# Side-chain replacements in a minibinder for ATPase AAA from Pontibacillus

Target sequence: MKRVMVVGCPGAGKSTFSKHLGSVLNEEVYHLDQLFWLPGWVMREREEFISMQQEVMNQESWVIDGNFGATLPVRLEKADTVIWLDPPREVCLYRILKRYALNRNRTRPDMGEGCEEKLDWEFMKYVWNFNRDKRPKLKERLHKASLHKTVHIIKTTKDAERFLENVKIIKQGSTP

Starting binder sequence: MLSEEELMKYYIMFIRVMFGPEEVSKEILEEMKADPEAFREFLEVFKKEFPDLYERFYRRFLSQ

A model of the two together, with the target as the first chain:
């Protein structure tokens, strides 16, 4: 795998998984949230955001994590592998709560400077309703993509760890 | 004191109570209350870490 997308619900563990995958592959990881959000939670201009993604995808290999449905089809066209982190929504929300408690008044590791961890009821509702509002379209797109590219669905932390160990073994077997 | 694993279980139950269907929420709330000492310990941790979420939970399910 050389051009990898990591997608999933907020709180699914995309950033942590992507960092581990990048370490195993010896690849830089691009977090779409860091490309999109300027300091103070200011949204980057749409065309600039698209251009930045295209510059990354012009490289021979990359790891990109994030959903951003409006630009998902462009990334999906360029990727050779898609990794969908699909744990239960209760787990996603629990991870969001834990992250908030651990990182109060600090920038998230997957965000840029000036983007402090926030938690509010509307965001929690968005995450709970992801399965109703967003997941069906994502699933449809990934099912279609699986006809001509590799799609991995990972539902648990244990499966994520097993996946990363398998990639590490294959990578080591490929070195001289 | 509750272990990290036991706290996780209580947080998962809290989430399902707050967002799930009313019938399921009632069943889970009764499960949470079945061990009153453990539930009280959870509520103390929960209130300290997430006072606004605790207040919302308390008003909807515990003050009645």
């Amino acid at each position: 795998m050389k051009r990898v997308m990591v997608v999933g619900c907020p709180g699914a563990g995309k950033s942590t998984f992507s960092k581990h995958l990048g370490s195993v592959l010896n690849e830089e990881v691009y977090h779409l949230d860091q490309l999109f959000w300027l300091p103070g939670w200011v949204m980057r201009e749409r065309e600039e955001f698209i251009s930045m993604q295209q510059e990354v995808m012009n490289q021979e290999s990359w790891v990109i994590d994030g959903n951003f449905g409006a630009t998902l089809p462009v990334r999906l066209e360029k990727a050779d592998t898609v990794i969908w982190l699909d744990p239960p929504r209760e787990v996603c929300l629990y991870r969001i709560l834990k992250r908030y408690a651990l990182n109060r008044n600090r920038t998230r590791p997957d965000m840029g400077e000036g983007c402090e961890e926030k938690l509010d009821w509307e965001f929690m509702k968005y995450v709970w309703n992801f399965n109703r509002d967003k997941r069906p379209k994502l699933k449809e797109r990934l099912h279609k993509a699986s006809l001509h590219k590799t799609v991995h669905i990972i539902k648990t932390t244990k499966d994520a760890e097993r996946f990363l160990e398998n990639v590490k073994i294959i990578k080591q077997g490929s070195t001289p | 004191m509750l272990s990290e694993e036991e706290l996780m279980k209580y947080y998962i139950m809290f989430i399902r109570v707050m967002f799930g269907p009313e019938e399921v929420s009632k069943e889970i709330l009764e499960e949470m209350k079945a061990d009153p000492e453990a539930f009280r310990e959870f509520l103390e941790v929960f209130k300290k870490e997430f006072p606004d979420l605790y207040e919302r939970f308390y008003r909807r399910f515990l003050s009645q």

All structures and binding changes described here were predicted by computation, and none was observed experimentally.

## Step 1: I12T+R60I

I12T+R60I was predicted to bind far more weakly than the starting design. In the binder's first helix, I12 had rested against target E90 and Y94, whereas the smaller, polar threonine only grazed Y94. Binder I15 and R16 also lost touch with E90, ending the R16 salt bridge. Position 60 had no lasting contact in either form, so I12T was the likelier cause. The starting design remained the parent.

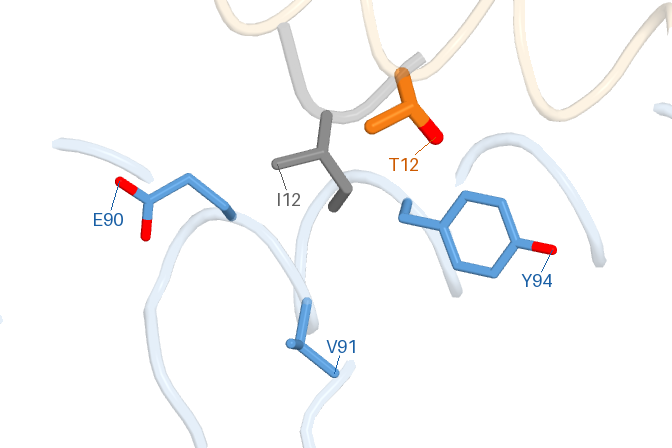
I12T near target E90, V91 and Y94, with the old side chain in gray, the new one in orange and target residues in blue. Throughout, dashed lines are the polar contacts of just the one model drawn; the text counts only contacts that most of the models share.

## Step 2: I28V+F50H

I28V+F50H gave a predicted gain and became the parent. Binder loop residue F50 had lain against target L97, Y100 and L119. Histidine gave up L119 but kept the others and hydrogen-bonded to the L97 backbone, which a phenyl ring cannot do. Binder E49 reached target A101 and took over the salt bridge to K98 from binder E4, while I12 lost contact with target Y94. The new hydrogen bond plausibly helped, although I28V, away from the interface in helix 2, was not tested separately.

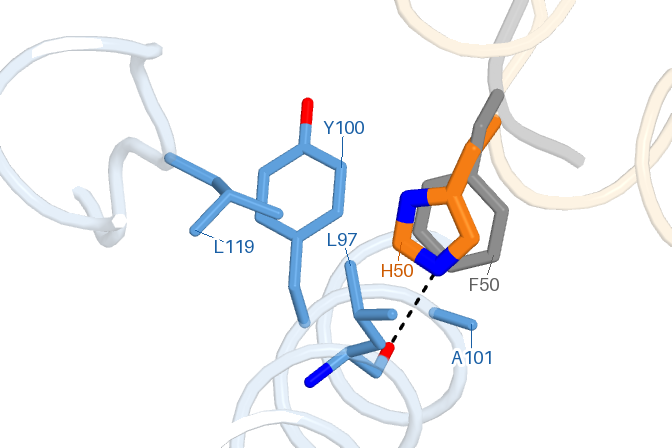
F50H with target L97, Y100, A101 and L119.

## Step 3: E5K+E27R

E5K+E27R left predicted binding essentially unchanged, and the parent was kept. These binder positions, in helices 1 and 2, made no persistent target contact before or after, which probably explained why both charges could be reversed.

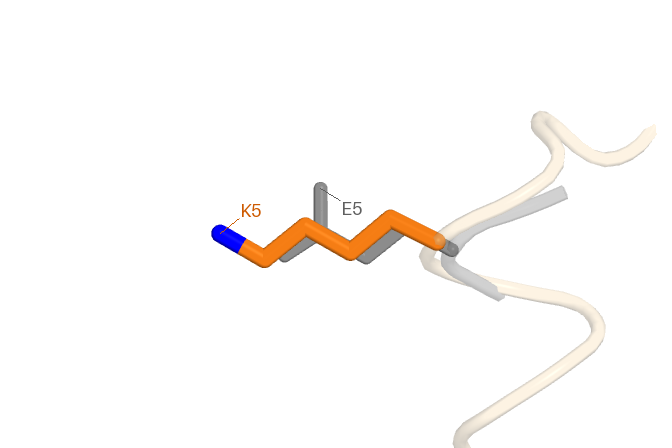
E5K, with no target residue near enough to draw.

## Step 4: I15F+H50D

I15F+H50D was far inferior by the score and was discarded. No reliable binding arrangement emerged. In the parent, binder I15 sat among target E90, L93, Y94, L97 and W128, where a phenyl ring may have been too bulky. Aspartate at binder position 50 would also have exchanged the ring beside target L97 and Y100 for a short, charged group poorly suited to them.

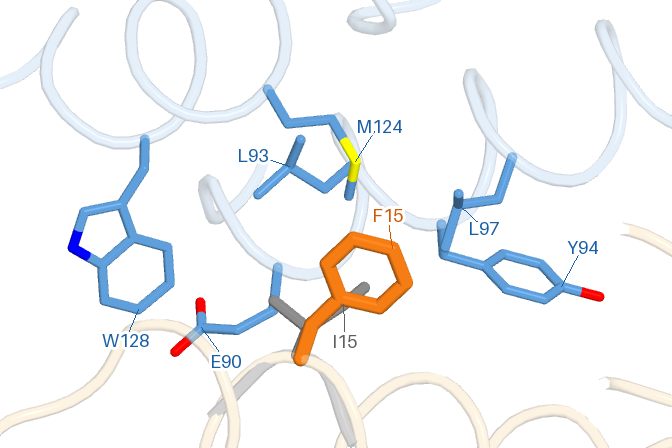
I15F, overlaid on the parent's pose, with target E90, L93, Y94, L97, M124 and W128.

## Step 5: M8E+V45F+R56E+Y58L

M8E+V45F+R56E+Y58L produced a large predicted loss and was not retained. Binder E8 still met target Y94, but with a charge in place of methionine's nonpolar chain. In helix 4, E56 only brushed target W121, whose ring had suited the long, cationic arginine. Binder H50 lost its hydrogen bond and its contact with target Y100, and the K98 salt bridge reverted from binder E49 to E4. Positions 45 and 58 stayed off the interface, and no single replacement could be blamed.

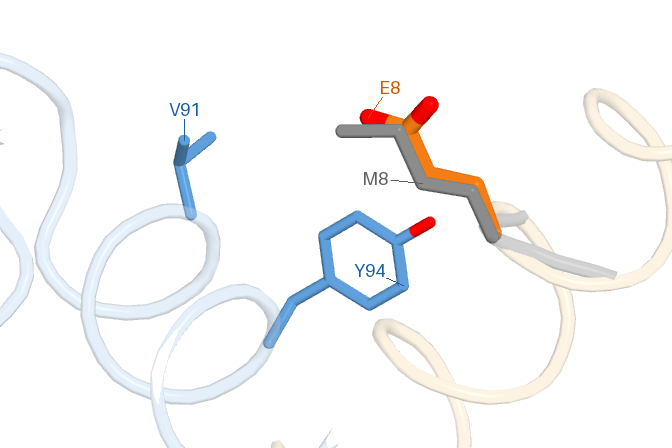
M8E with target V91 and Y94.

## Step 6: E5K+K9R

E5K+K9R was about level with the parent by the score and was not adopted. Neither helix 1 position engaged the target consistently, in keeping with the tolerance of both a charge reversal and a conservative exchange.

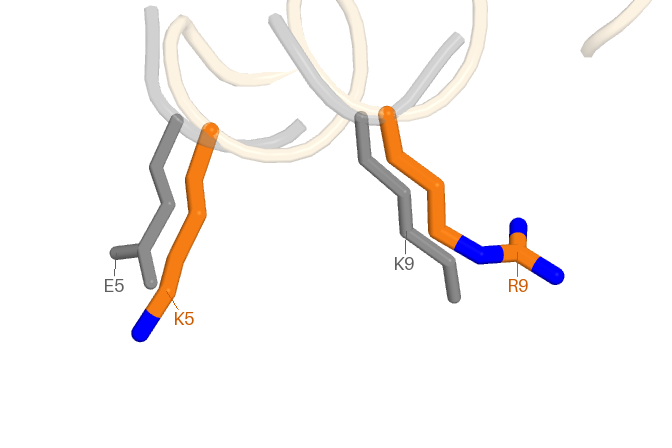
E5K+K9R, with no target residue within drawing range.

## Step 7: I15K+P51L

I15K+P51L was predicted to bind much worse, so the parent stood. The complex could not be modelled with confidence. Lysine would have brought a charge into the largely nonpolar site of binder I15, among target L93, L97 and W128. P51 had only skimmed target R104, but removing this proline might have altered the start of binder helix 4.

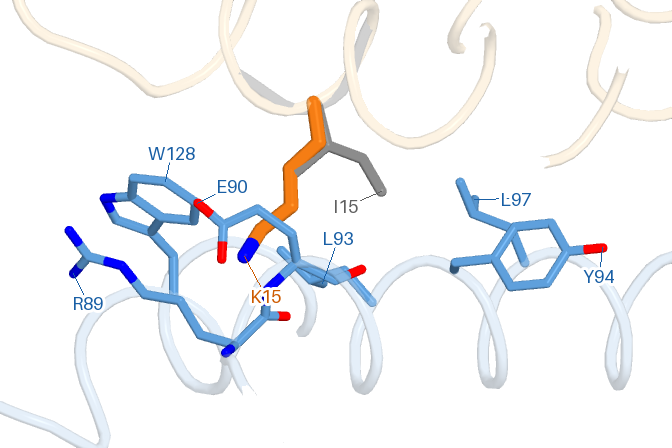
I15K, superimposed on the parent's pose, with target R89, E90, L93, Y94, L97 and W128.

## Step 8: E49K+L53E

A large predicted loss followed E49K+L53E, which was rejected. The variant had no dependable placement on the target. Binder E49, in helix 3, had paired with target K98, touched A101 and formed a backbone hydrogen bond with R104; lysine would have faced like charges there. L53E would have set a carboxylate against nonpolar target W121 and M124. Either mismatch might have sufficed.

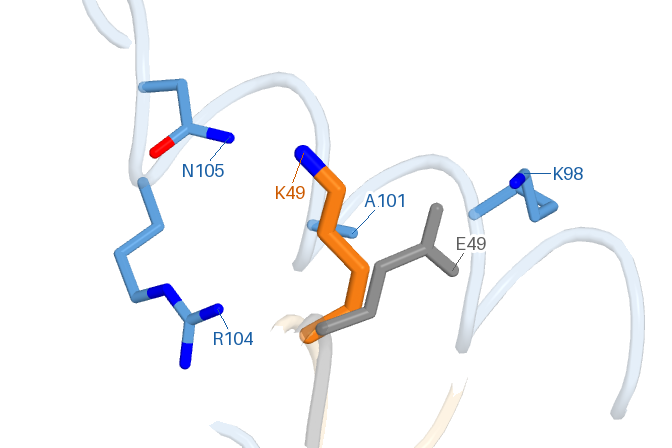
E49K, placed on the parent's pose, with target K98, A101, R104 and N105.

## Step 9: V24T+F46L

V24T+F46L was superior by the score and became the new parent. Neither binder position, in helices 2 and 3 respectively, held a target contact before or after. The contacts therefore did not explain the gain, which might have arisen within the binder's own fold.

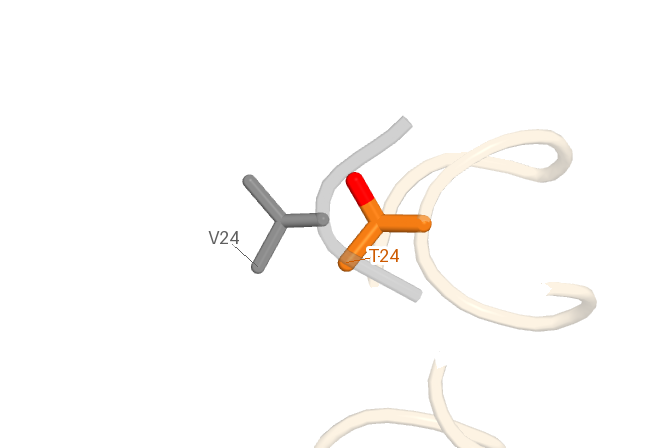
V24T, with no target residue close enough to show.

## Step 10: I15L+E49W

I15L+E49W was predicted to bind far more weakly and was dropped. Binder L15 kept target E90, L93 and L97 but lost Y94 and W128, suggesting that branching mattered as well as hydrophobicity. Binder W49 preserved the A101 contact and the backbone hydrogen bond with target R104 but, being uncharged, forfeited the salt bridge to K98.

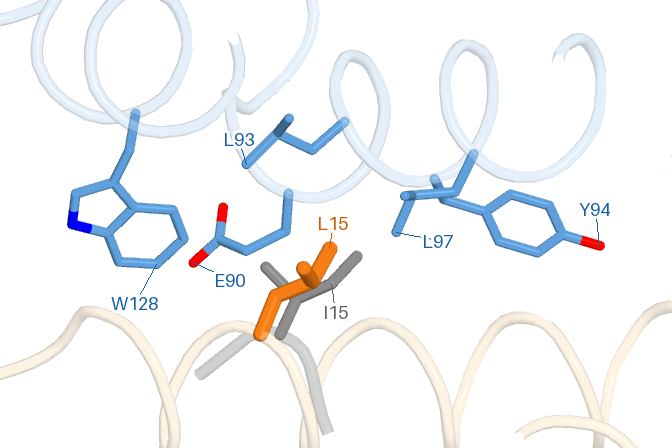
I15L with target E90, L93, Y94, L97 and W128.

## Step 11: E49D+R56E

With E49D+R56E, the design was far inferior by the score, and the parent was retained. No trustworthy complex was obtained. Aspartate conserved the charge of binder E49 but may have been too short to reach target K98. However, R56E again removed the arginine beside target W121, so the effect of length alone remained unknown.

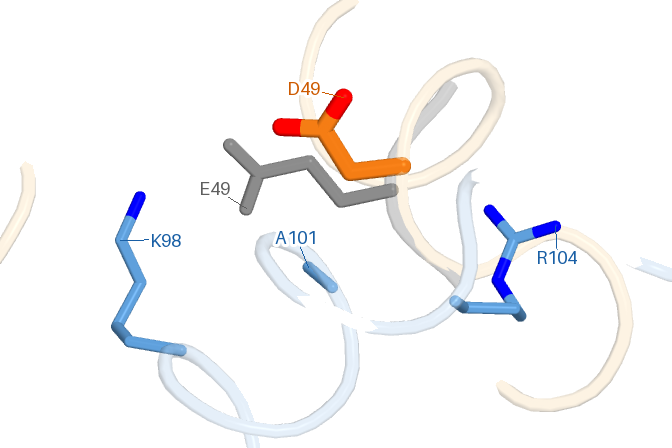
E49D, overlaid on the parent's pose, with target K98, A101 and R104.

## Step 12: E5K+K9R+P21D+A38G

E5K+K9R+P21D+A38G was predicted to bind more tightly and was carried forward as the parent. None of these binder positions made a sustained target contact in either form, leaving the gain unexplained by contacts. E5K+K9R had been neutral on an earlier parent, which pointed tentatively to P21D, in the loop after helix 1, or A38G, in helix 3.

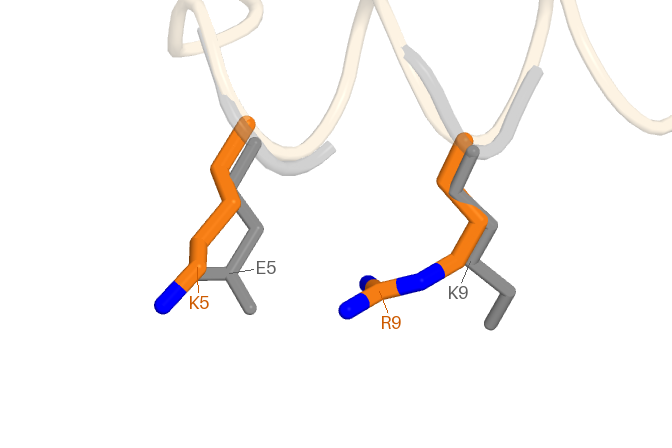
E5K+K9R, with no target residue near enough to appear.

## Step 13: E49I+H50I

E49I+H50I brought a large predicted loss and was set aside. Binder I49 retained target A101 and the backbone hydrogen bond with R104, but not the K98 salt bridge. Binder I50 touched target L97 and L119, losing Y100 and the hydrogen bond to the L97 backbone. Nonpolar bulk apparently did not compensate for these polar interactions.

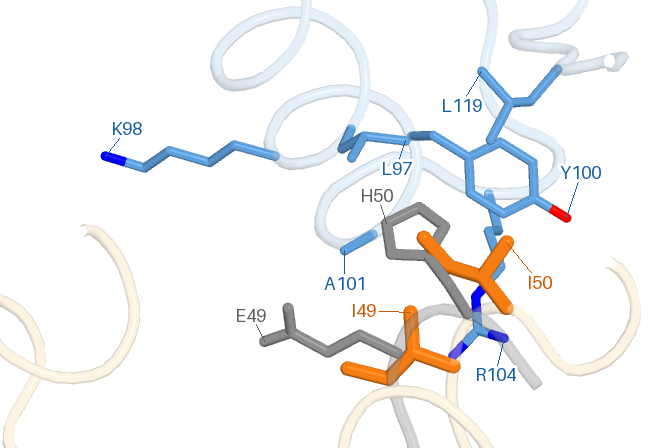
E49I+H50I with target L97, K98, Y100, A101, R104 and L119.

## Step 14: F19L+E49V

F19L+E49V was predicted to bind much worse than the parent, which was kept. Binder F19, at the end of helix 1, had contacted target L93, W121, M124, K125 and W128. The smaller leucine kept the backbone hydrogen bond with W128 but lost L93 and M124, and binder L53 parted from W121. Binder V49 held only target A101. Both an underfilled pocket and the missing polar links probably contributed.

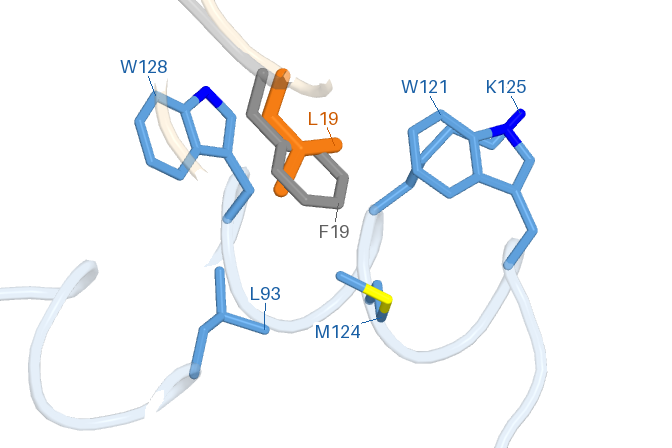
F19L with target L93, W121, M124, K125 and W128.

## Step 15: M8Q+M18R+E49S+R56Q

M8Q+M18R+E49S+R56Q was far inferior by the score and was not pursued. Its position on the target was uncertain. The binder methionines against target Y94 and W121 had become polar or charged, serine could not form a salt bridge with target K98, and glutamine lacked arginine's charge beside W121. These effects could not be separated.

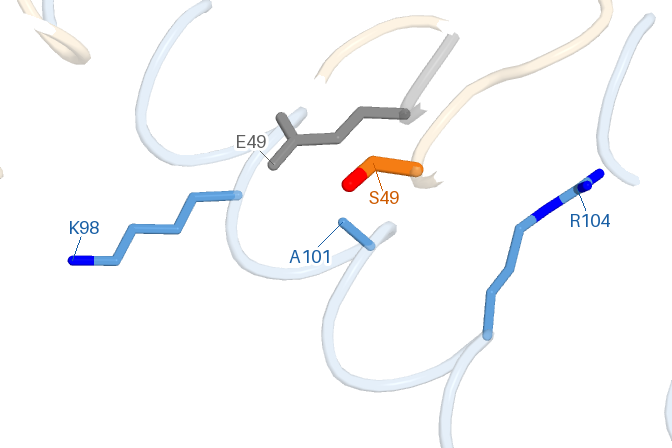
E49S with target K98, A101 and R104.

## Step 16: F19L+G20A+E49F+L53R

The parent was also retained over F19L+G20A+E49F+L53R, which showed a large predicted loss. No convincing bound structure resulted. The binder lost both its ring at position 19 and its charge at 49, while arginine replaced the leucine lying against target L97, W121 and M124. Alanine might additionally have strained the loop at binder G20, which had lightly touched target W128.

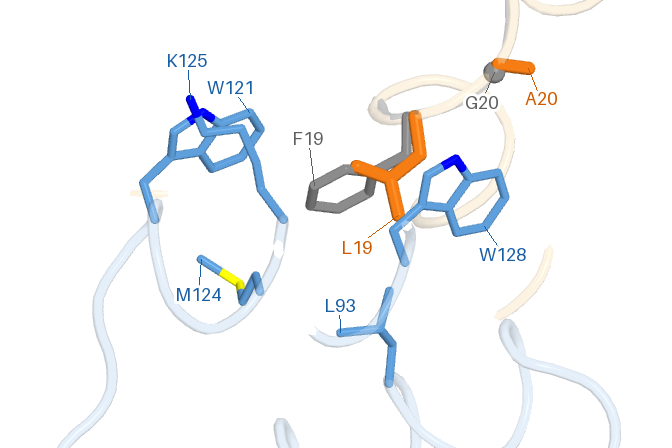
F19L+G20A, superimposed on the parent's pose, with target L93, W121, M124, K125 and W128.

## Step 17: L7M+R16N+K48F+L53I

L7M+R16N+K48F+L53I was predicted to bind far more weakly and was discarded. Binder I53 kept target M124 but lost L97 and W121, perhaps because isoleucine branches closer to the backbone. Elsewhere in the binder, N16 still met target E90, though without a positive charge, M7 lost a faint contact with K98, and F48 remained marginal at R104. Binder H50 gained target A101. L53I changed the contacts most clearly but was not isolated.

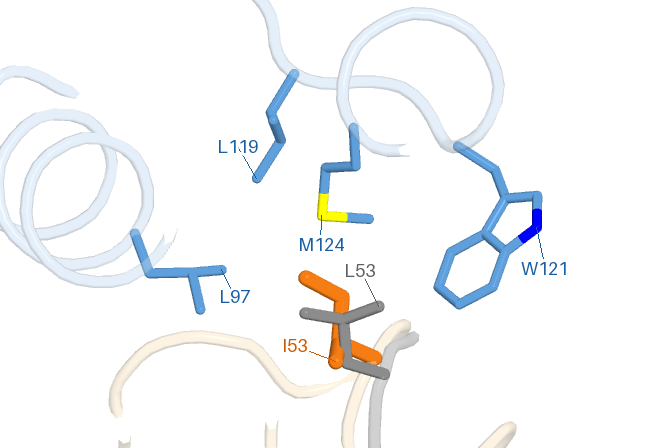
L53I with target L97, L119, W121 and M124.

## Step 18: I12M+F19V

I12M+F19V was much inferior by the score, leaving the parent in place. The binder could not be positioned reliably. Valine was probably too small to span the F19 site between target L93, W121 and W128, and flexible methionine may have fitted target E90, V91 and Y94 less well than binder I12 had.

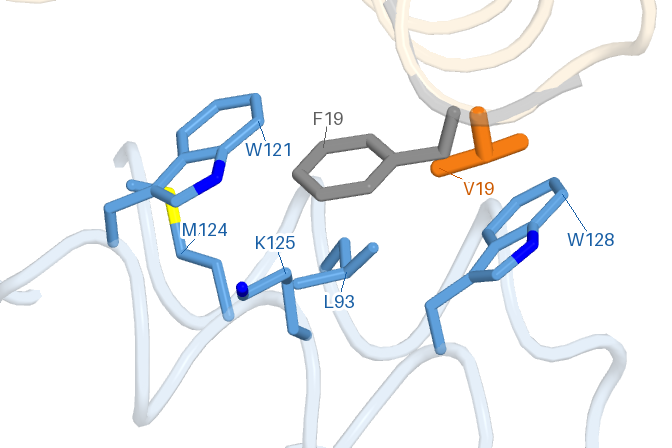
F19V, placed on the parent's pose, with target L93, W121, M124, K125 and W128.

## Step 19: I15L+E49M

I15L+E49M gave a large predicted loss and was rejected. Binder L15 again lost target Y94 and W128. M49 resembled glutamate in length and kept its links to target A101 and R104, but could not pair with K98. Binder I12 also lost target Y94, and H50 lost Y100. A new backbone hydrogen bond between binder K48 and target R104 was evidently insufficient compensation.

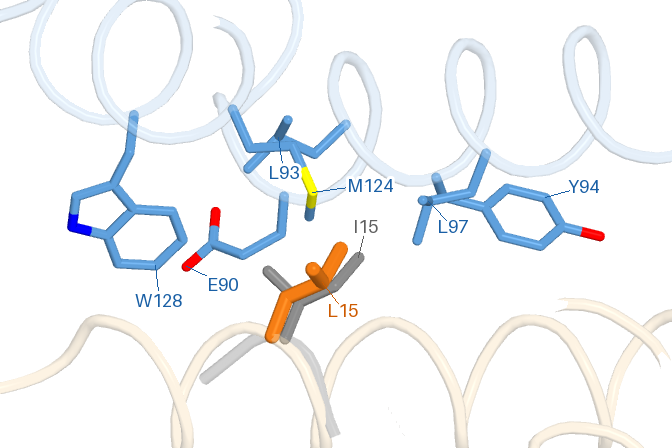
I15L with target E90, L93, Y94, L97, M124 and W128.

## The final design

The best design came from step 12 and carried E5K+K9R+P21D+V24T+I28V+A38G+F46L+F50H. It was predicted to bind far better than the starting design, with a confidently modelled interface. Of its replacements, only F50H lay in steady contact with the target.

Final binder sequence: MLSEKELMRYYIMFIRVMFGDEETSKEVLEEMKADPEGFREFLEVLKKEHPDLYERFYRRFLSQ

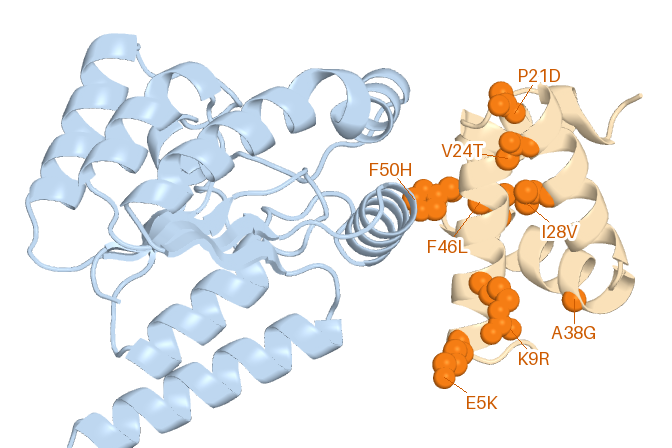
The final complex, with the target in pale blue, the binder in pale orange and side chains differing from the start as orange spheres.

## What the predictions favored

Because replacements were always combined, the preferences at individual positions remained inferences. The predictions favored a closely fitted nonpolar face on binder helix 1, with M8, Y11 and I12 around target Y94, I15 among L93, Y94, L97 and W128, and R16 beside E90. They also favored a large aromatic ring at binder position 19, between target L93, W121, M124, K125 and W128. Binder M18, L53 and R56 covered target W121 with methionine, leucine and a long cationic side chain.

Beside this surface, the favored polar groups were glutamate at binder position 49, pairing with target K98, and histidine at 50, hydrogen-bonding to the L97 backbone. Binder positions away from the interface, such as 5, 9 and 27, tolerated change.

The changes to avoid, by these predictions, were charges at the nonpolar binder positions 15 and 53, a smaller side chain at 12 or 19, and loss of E49 or R56. Even exchanges between leucine and isoleucine at 15 and 53 accompanied large predicted losses, suggesting that this target required the appropriate side-chain shape as well as hydrophobicity.